# A nanobody against the exodeoxyribonuclease 7 small subunit

This nanobody covers a helical face of the exodeoxyribonuclease 7 small subunit from Phoenicibacter congonensis, along with part of the loop near its N-terminus. The surface mixes small nonpolar patches with acidic and basic side chains.

Target sequence: MAEEKETKTFNELYASLEEVINKLEAGNLELEQSLNEYSKGVKIVAELQSKLDASEVMIKELAGEIDKDTDSGSSTISHS

Starting nanobody: EVQLVESGGGLVQAGGSLRLSCVASGINIDDDVLAWYRQPPGNERDWVATIGDYTIEYADSVKGRFTVSRDNAKNTLYLQMNSLEPEDTATYYCWDYLNPIWGQGTLVTVSS

In silico complex, binder last:
Amino acid sequence: MAEEKETKTFNELYASLEEVINKLEAGNLELEQSLNEYSKGVKIVAELQSKLDASEVMIKELAGEIDKDTDSGSSTISHS
Amino acid sequence: EVQLVESGGGLVQAGGSLRLSCVASGINIDDDVLAWYRQPPGNERDWVATIGDYTIEYADSVKGRFTVSRDNAKNTLYLQMNSLEPEDTATYYCWDYLNPIWGQGTLVTVSS
Repeated sequence: MAEEKETKTFNELYASLEEVINKLEAGNLELEQSLNEYSKGVKIVAELQSKLDASEVMIKELAGEIDKDTDSGSSTISHS
Repeated sequence: EVQLVESGGGLVQAGGSLRLSCVASGINIDDDVLAWYRQPPGNERDWVATIGDYTIEYADSVKGRFTVSRDNAKNTLYLQMNSLEPEDTATYYCWDYLNPIWGQGTLVTVSS
């Protein structure tokens, strides 16, 4: 069986962040509620940043493969 | 003072295993979004794995060989590294996205 934890997509996390921002901007939350929403928002931003870091690694891997394919007949230029 | 201290690195032969630890002090990492990064000699620091409420993800190069976990009672993040390859040689760093500081890292050297 695959892992049971559901990993949210970038778009799902972004929508959740917008929801948090809207609640905070409305200005009607009690202090404790505001702190809880802010904390939730900070965690969502952290998860979004992690997904960008993962995409950066994937892009580096694709760029390496594209360089190989493009150069397969003529050049050995590799990034390092 | 807020510190992240990595440990557990060393010299290991290819095919071997190591378990890295990252102990936090001055902060509570309970339910934080945490990650491992590595910096191979002469290269950039690259993302390796993340553990958070909505995410457990691994770089393709380590998927199936590395496992990230944490023990909130000990305020510690772990990276179990199995089937190590020479390409895994790097200084490994832990990272808390909610308290963005870098530690000194722990060096892992995998010999063939």

All structures and binding effects here are computed, not measured. Numbering runs sequentially along each chain, without an antibody scheme, and residues belong to the binder unless marked as the target's. CDR1, CDR2 and CDR3 are the nanobody's variable loops.

## Step 1: Asp31Ile/Tyr97Leu

Problem: What happens when Asp31Ile/Tyr97Leu puts aliphatic side chains in CDR1 and CDR3?

Solution: The variant is a poorer predicted binder and is dropped. Asp31 only grazes target Lys43, whereas Tyr97 lies against target Ala46, Gln49 and Ser50 and hydrogen-bonds to target Asp53. Leucine cannot make that bond, a possible cost, but the variant has no reliable pose to examine.

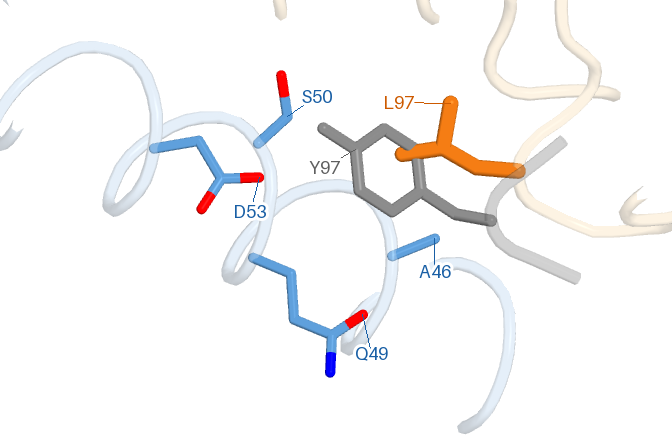
Tyr97Leu beside target Ala46, Gln49, Ser50 and Asp53, with the old side chain gray, the new orange and target residues blue. Here and below, any dashes link polar atoms that lie close in one sampled model; the text counts only contacts that most of the models share.

## Step 2: Thr55Ile/Ile56Leu

Problem: How does Thr55Ile/Ile56Leu fare in CDR2?

Solution: The pair is predicted to be beneficial and is kept. Thr55 hydrogen-bonds to target Glu47, while Ile55 instead packs against target Thr7 and Glu47. Leu56 makes a backbone hydrogen bond to target Thr7, which Ile56 hardly reaches. Nonpolar packing may suit this spot, though either mutation could be responsible.

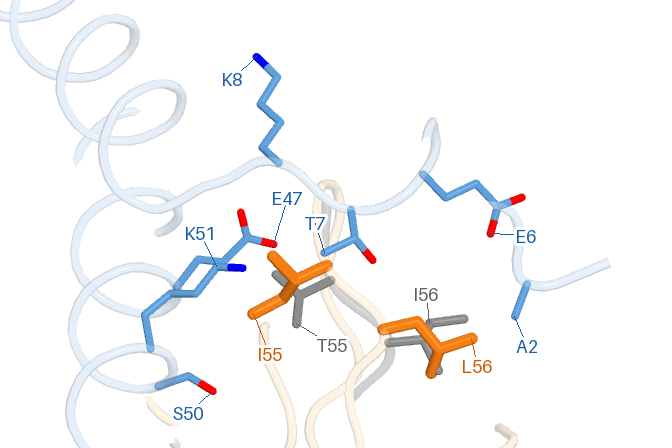
Thr55Ile/Ile56Leu near target Thr7, Lys8, Glu47 and Lys51.

## Step 3: Ile55Phe/Tyr97Asn

Problem: What if Ile55Phe/Tyr97Asn adds a ring to CDR2 and removes one from CDR3?

Solution: This much poorer predicted binder is discarded. It cannot be placed confidently on the target. Phenylalanine may crowd the space Ile55 fills beside target Thr7 and Glu47, and asparagine is probably too short to reproduce Tyr97's packing and its bond to target Asp53.

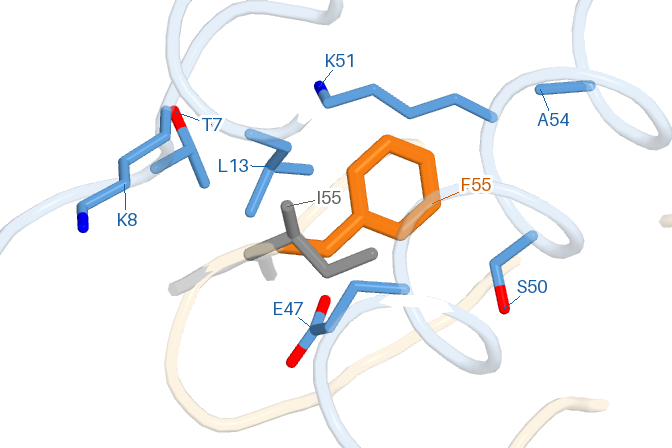
Ile55Phe among target Thr7, Leu13, Glu47 and Lys51.

## Step 4: Tyr54Arg

Problem: What does a positive charge in CDR2, from Tyr54Arg, do?

Solution: It gives a better predicted binder, now the best design so far. Like tyrosine, arginine pairs its backbone with that of target Lys8 and packs against target Lys8, Leu13, Ile44 and Glu47. It loses a backbone bond to target Thr7 but gains a salt bridge with target Glu47. Adding a charge pair without sacrificing packing may explain the gain.

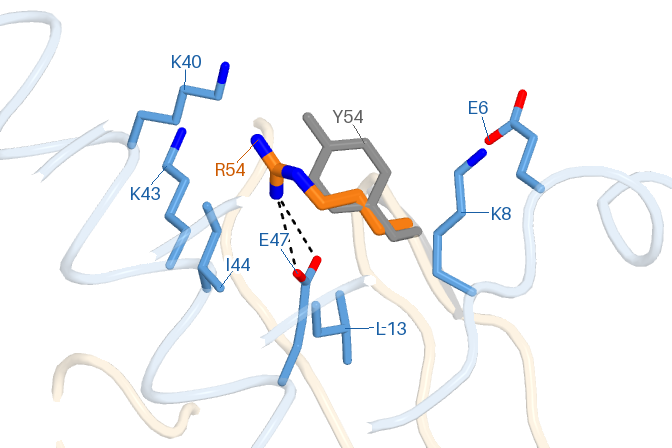
Tyr54Arg among target Lys8, Leu13, Ile44 and Glu47.

## Step 5: Gly52Asp

Problem: How does CDR2 respond when Gly52Asp adds a side chain?

Solution: The mutation is predicted to be strongly deleterious, so glycine stays. Gly52 just brushes target Glu47, and the variant finds no dependable pose. Aspartate plausibly crowds the loop or repels that glutamate.

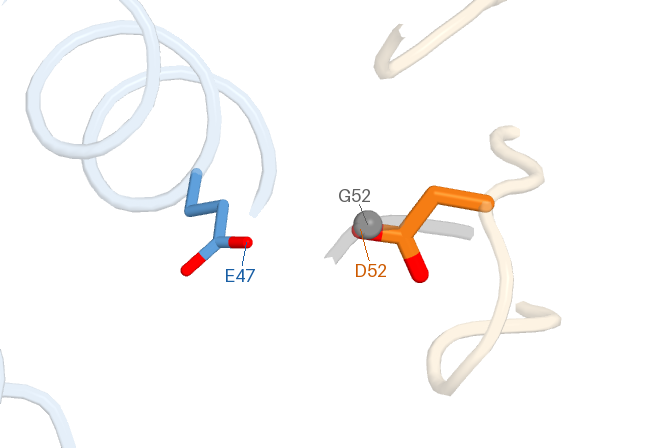
Gly52Asp next to target Glu47.

## Step 6: Glu57Asp

Problem: Does shortening a CDR2 acid with Glu57Asp matter?

Solution: The change is predicted to be beneficial and carries forward. Both acids form a salt bridge with target Lys51, but aspartate trades packing against target Thr7 and Lys51 for a hydrogen bond to that threonine. The shorter chain may position its carboxylate to serve both partners.

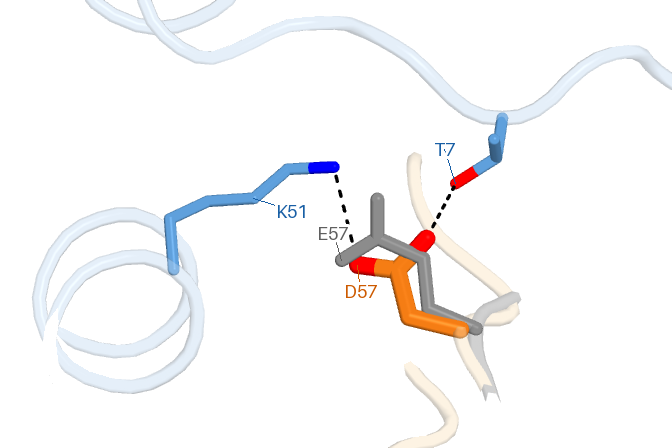
Glu57Asp with target Thr7 and Lys51.

## Step 7: Leu98Ile

Problem: What comes of moving a side-chain branch in CDR3 with Leu98Ile?

Solution: The swap is predicted to be neutral, and leucine remains. Either isomer rests against target Val42 and Lys43, suggesting that exact shape matters little here.

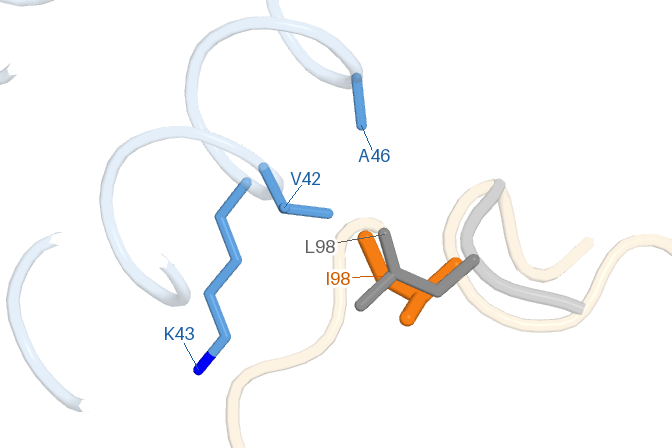
Leu98Ile beside target Val42, Lys43 and Ala46.

## Step 8: Asp53Trp/Arg54Ile

Problem: What if Asp53Trp/Arg54Ile makes two charged CDR2 residues hydrophobic?

Solution: The result is a far poorer predicted binder and is set aside. Trp53 gains packing against target Lys40 and Lys43. Ile54, however, lacks arginine's salt bridge to target Glu47, backbone pairing with target Lys8 and contact with target Ile44. Asp31 also loses its backbone bond to target Lys43. These losses apparently outweigh the new packing.

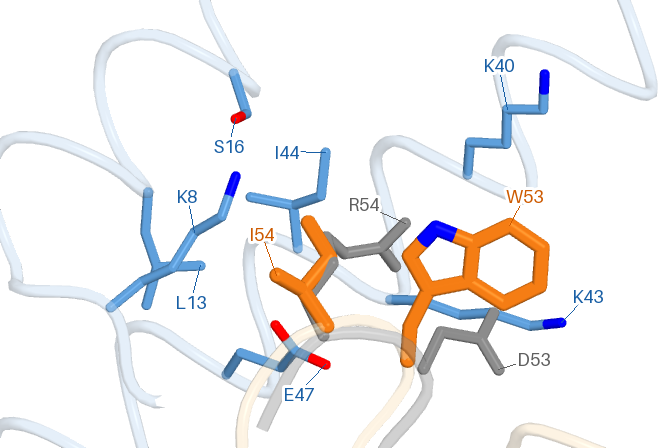
Asp53Trp/Arg54Ile near target Lys8, Lys40, Lys43, Ile44 and Glu47.

## Step 9: Asp31Ile/Arg54Tyr

Problem: How does Asp31Ile/Arg54Tyr, removing charges from CDR1 and CDR2, compare?

Solution: It is predicted to be deleterious and is not kept. Ile31 preserves the backbone bond to target Lys43, and Tyr54 preserves the packing but not the salt bridge with target Glu47. Reversing step 4 probably contributes, though Ile31 may share the cost.

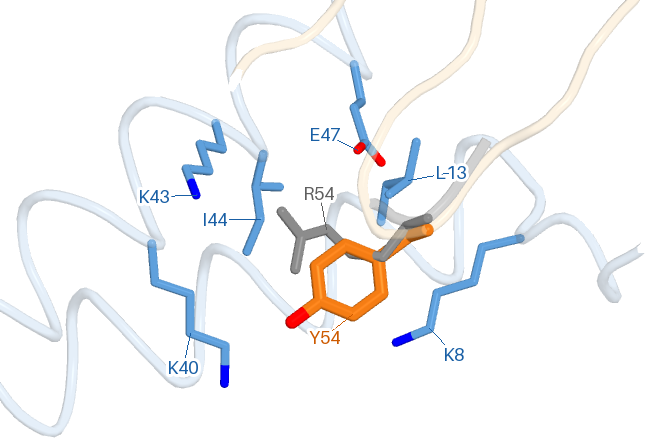
Arg54Tyr among target Lys8, Leu13, Ile44 and Glu47.

## Step 10: Val33Gln/Leu98Gln

Problem: What follows when Val33Gln/Leu98Gln brings polar amides to CDR1 and CDR3?

Solution: A much poorer predicted binder results, and it is dropped. Val33 sits against target Lys43, Ala46 and Glu47, and Leu98 against target Val42 and Lys43. Burying glutamine on this stretch of helix may be costly, but without a trustworthy pose neither mutation can be singled out.

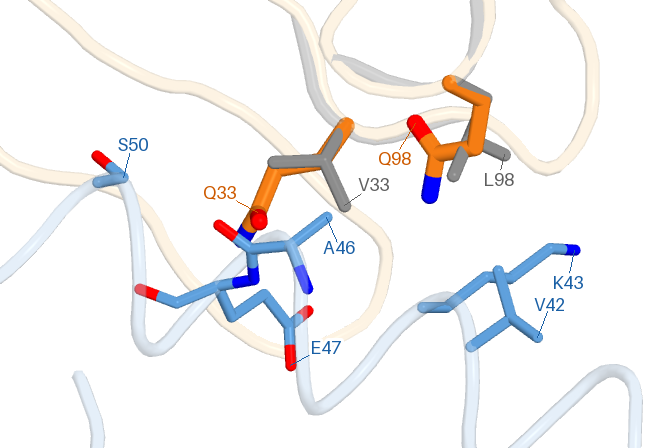
Val33Gln/Leu98Gln, laid onto the earlier design's pose, near target Val42, Lys43, Ala46 and Glu47.

## Step 11: Leu56Ile/Leu98Ile

Problem: How do the isomer swaps Leu56Ile/Leu98Ile affect CDR2 and CDR3?

Solution: Together they are predicted to be neutral, so both leucines stay. Ile56 keeps the backbone bond to target Thr7 and adds contact with target Glu4, while Ile98 retains target Lys43 but leaves target Val42. This tolerance at position 56 hints that Ile55 mattered more in step 2.

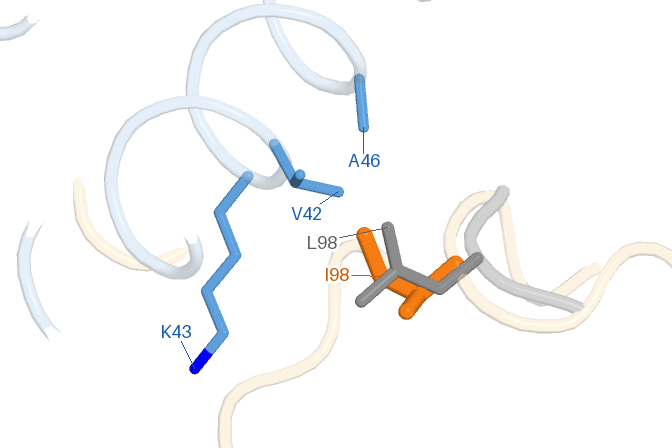
Leu98Ile with target Val42, Lys43 and Ala46.

## Step 12: Arg54Trp

Problem: What does Arg54Trp, a large aromatic in CDR2, change?

Solution: The variant is a comparable predicted binder, and arginine is retained. Tryptophan gives up the salt bridge and contact with target Leu13, but keeps the backbone pairing and spreads onto target Lys40 and Lys43. Binder Asp53 also gains a salt bridge with target Lys43. These additions may compensate, so a positive charge at position 54 appears dispensable.

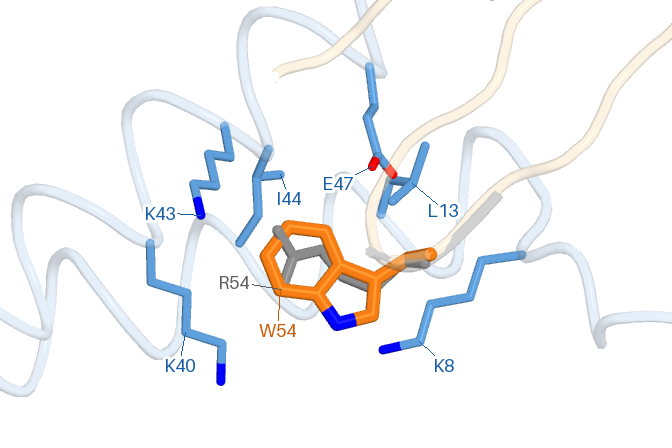
Arg54Trp among target Lys8, Lys40, Lys43, Ile44 and Glu47.

## Step 13: Asp53Glu/Asp57Trp

Problem: What if Asp53Glu/Asp57Trp enlarges two CDR2 side chains?

Solution: The pair is predicted to be highly deleterious and is rejected. No convincing pose emerges. Tryptophan cannot reproduce Asp57's salt bridge with target Lys51, and glutamate might disturb binder Asp53's backbone bond to target Glu47, but the effects cannot be separated.

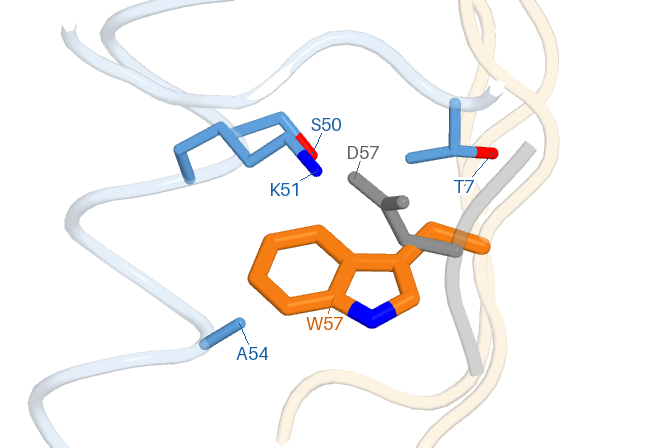
Asp57Trp near target Thr7, Ser50, Lys51 and Ala54.

## Step 14: Gly52Thr/Arg54Asp

Problem: How does Gly52Thr/Arg54Asp, adding bulk and reversing a charge in CDR2, turn out?

Solution: It yields a far poorer predicted binder, leaving the best design so far unchanged. Thr52 packs against target Glu47, but Asp54 holds none of arginine's contacts, and binder Asp53 loses its backbone bond to that glutamate. Charge repulsion, crowding at position 52, or both may displace the loop.

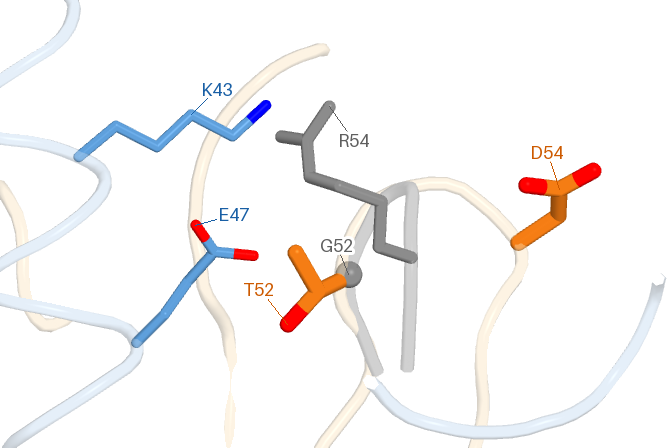
Gly52Thr/Arg54Asp by target Lys43 and Glu47, with the old binder laid onto the new pose.

## Step 15: Ile29Val/Pro100Arg

Problem: What happens when Ile29Val/Pro100Arg trims a CDR1 side chain and replaces a CDR3 proline?

Solution: The variant is a better predicted binder and is adopted. Neither position touches the target consistently, before or after. Elsewhere, binder Asp53 gains a salt bridge with target Lys43, while Arg70 nears the like-charged target Lys5. The effect may be indirect; the contacts do not clearly explain it.

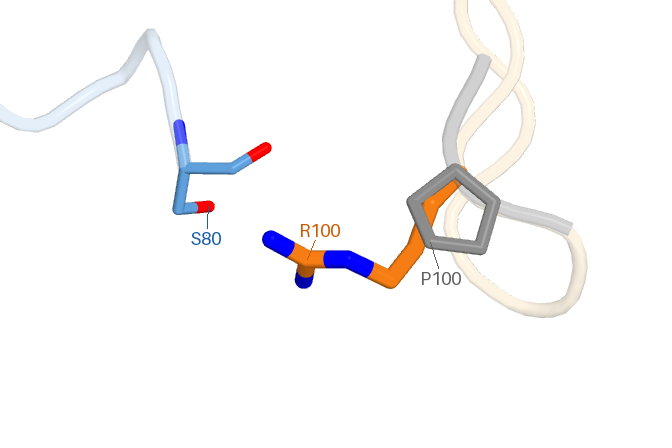
Pro100Arg with target Ser80.

## Step 16: Leu98Glu

Problem: How does an acid in CDR3, from Leu98Glu, fare?

Solution: It is predicted to be neutral and is not carried forward. Glutamate replaces packing against target Val42 and Lys43 with a salt bridge to that lysine. Meanwhile, the bridges from binder Asp53 to target Lys43 and from binder Glu44 to target Lys60 disappear, perhaps cancelling the gain.

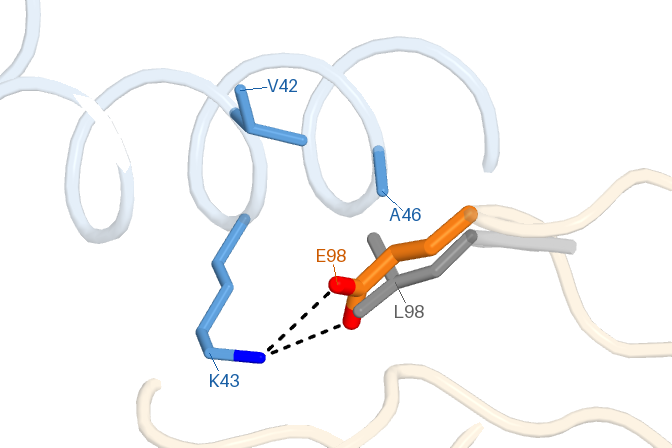
Leu98Glu beside target Val42, Lys43 and Ala46.

## Ile29Val/Tyr54Arg/Thr55Ile/Ile56Leu/Glu57Asp/Pro100Arg

The overall best design, from step 15, is a far better predicted binder than the starting nanobody, and its interface is modelled with confidence.

Final sequence: EVQLVESGGGLVQAGGSLRLSCVASGINVDDDVLAWYRQPPGNERDWVATIGDRILDYADSVKGRFTVSRDNAKNTLYLQMNSLEPEDTATYYCWDYLNRIWGQGTLVTVSS

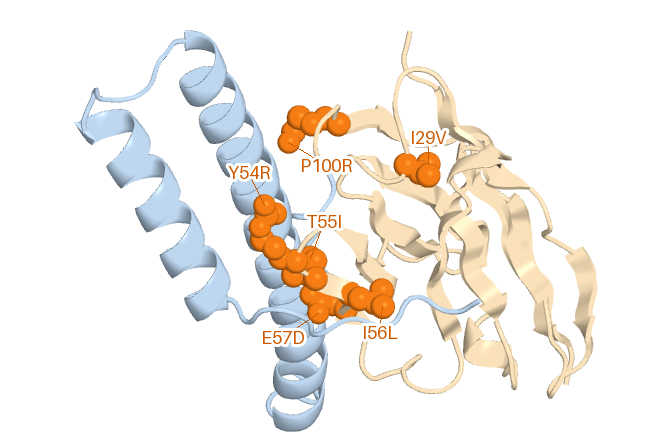
The final complex, with the target pale blue, the binder pale orange and side chains that differ from the start as orange spheres.

## What does this target want from a binder?

The predictions favor a CDR2 that joins the target's N-terminal loop to the helix around target Glu47. That means glycine at binder position 52, a large side chain such as arginine or tryptophan at 54, probably isoleucine at 55, and aspartate at 57 to reach target Thr7 and Lys51.

Along the helix, they favor keeping compact, nonpolar Val33 and aromatic, hydrogen-bonding Tyr97, although both are changed only in pairs. Framework Tyr37 and Glu44 extend the interface to target Asp53 and Lys60. Position 56 accepts leucine or isoleucine, and 98 accepts either of those or glutamate.

The predictions disfavor an acid at 52, as well as combinations that shorten 54, remove the ring at 97, make 33 polar or put a bulky aromatic at 53, 55 or 57.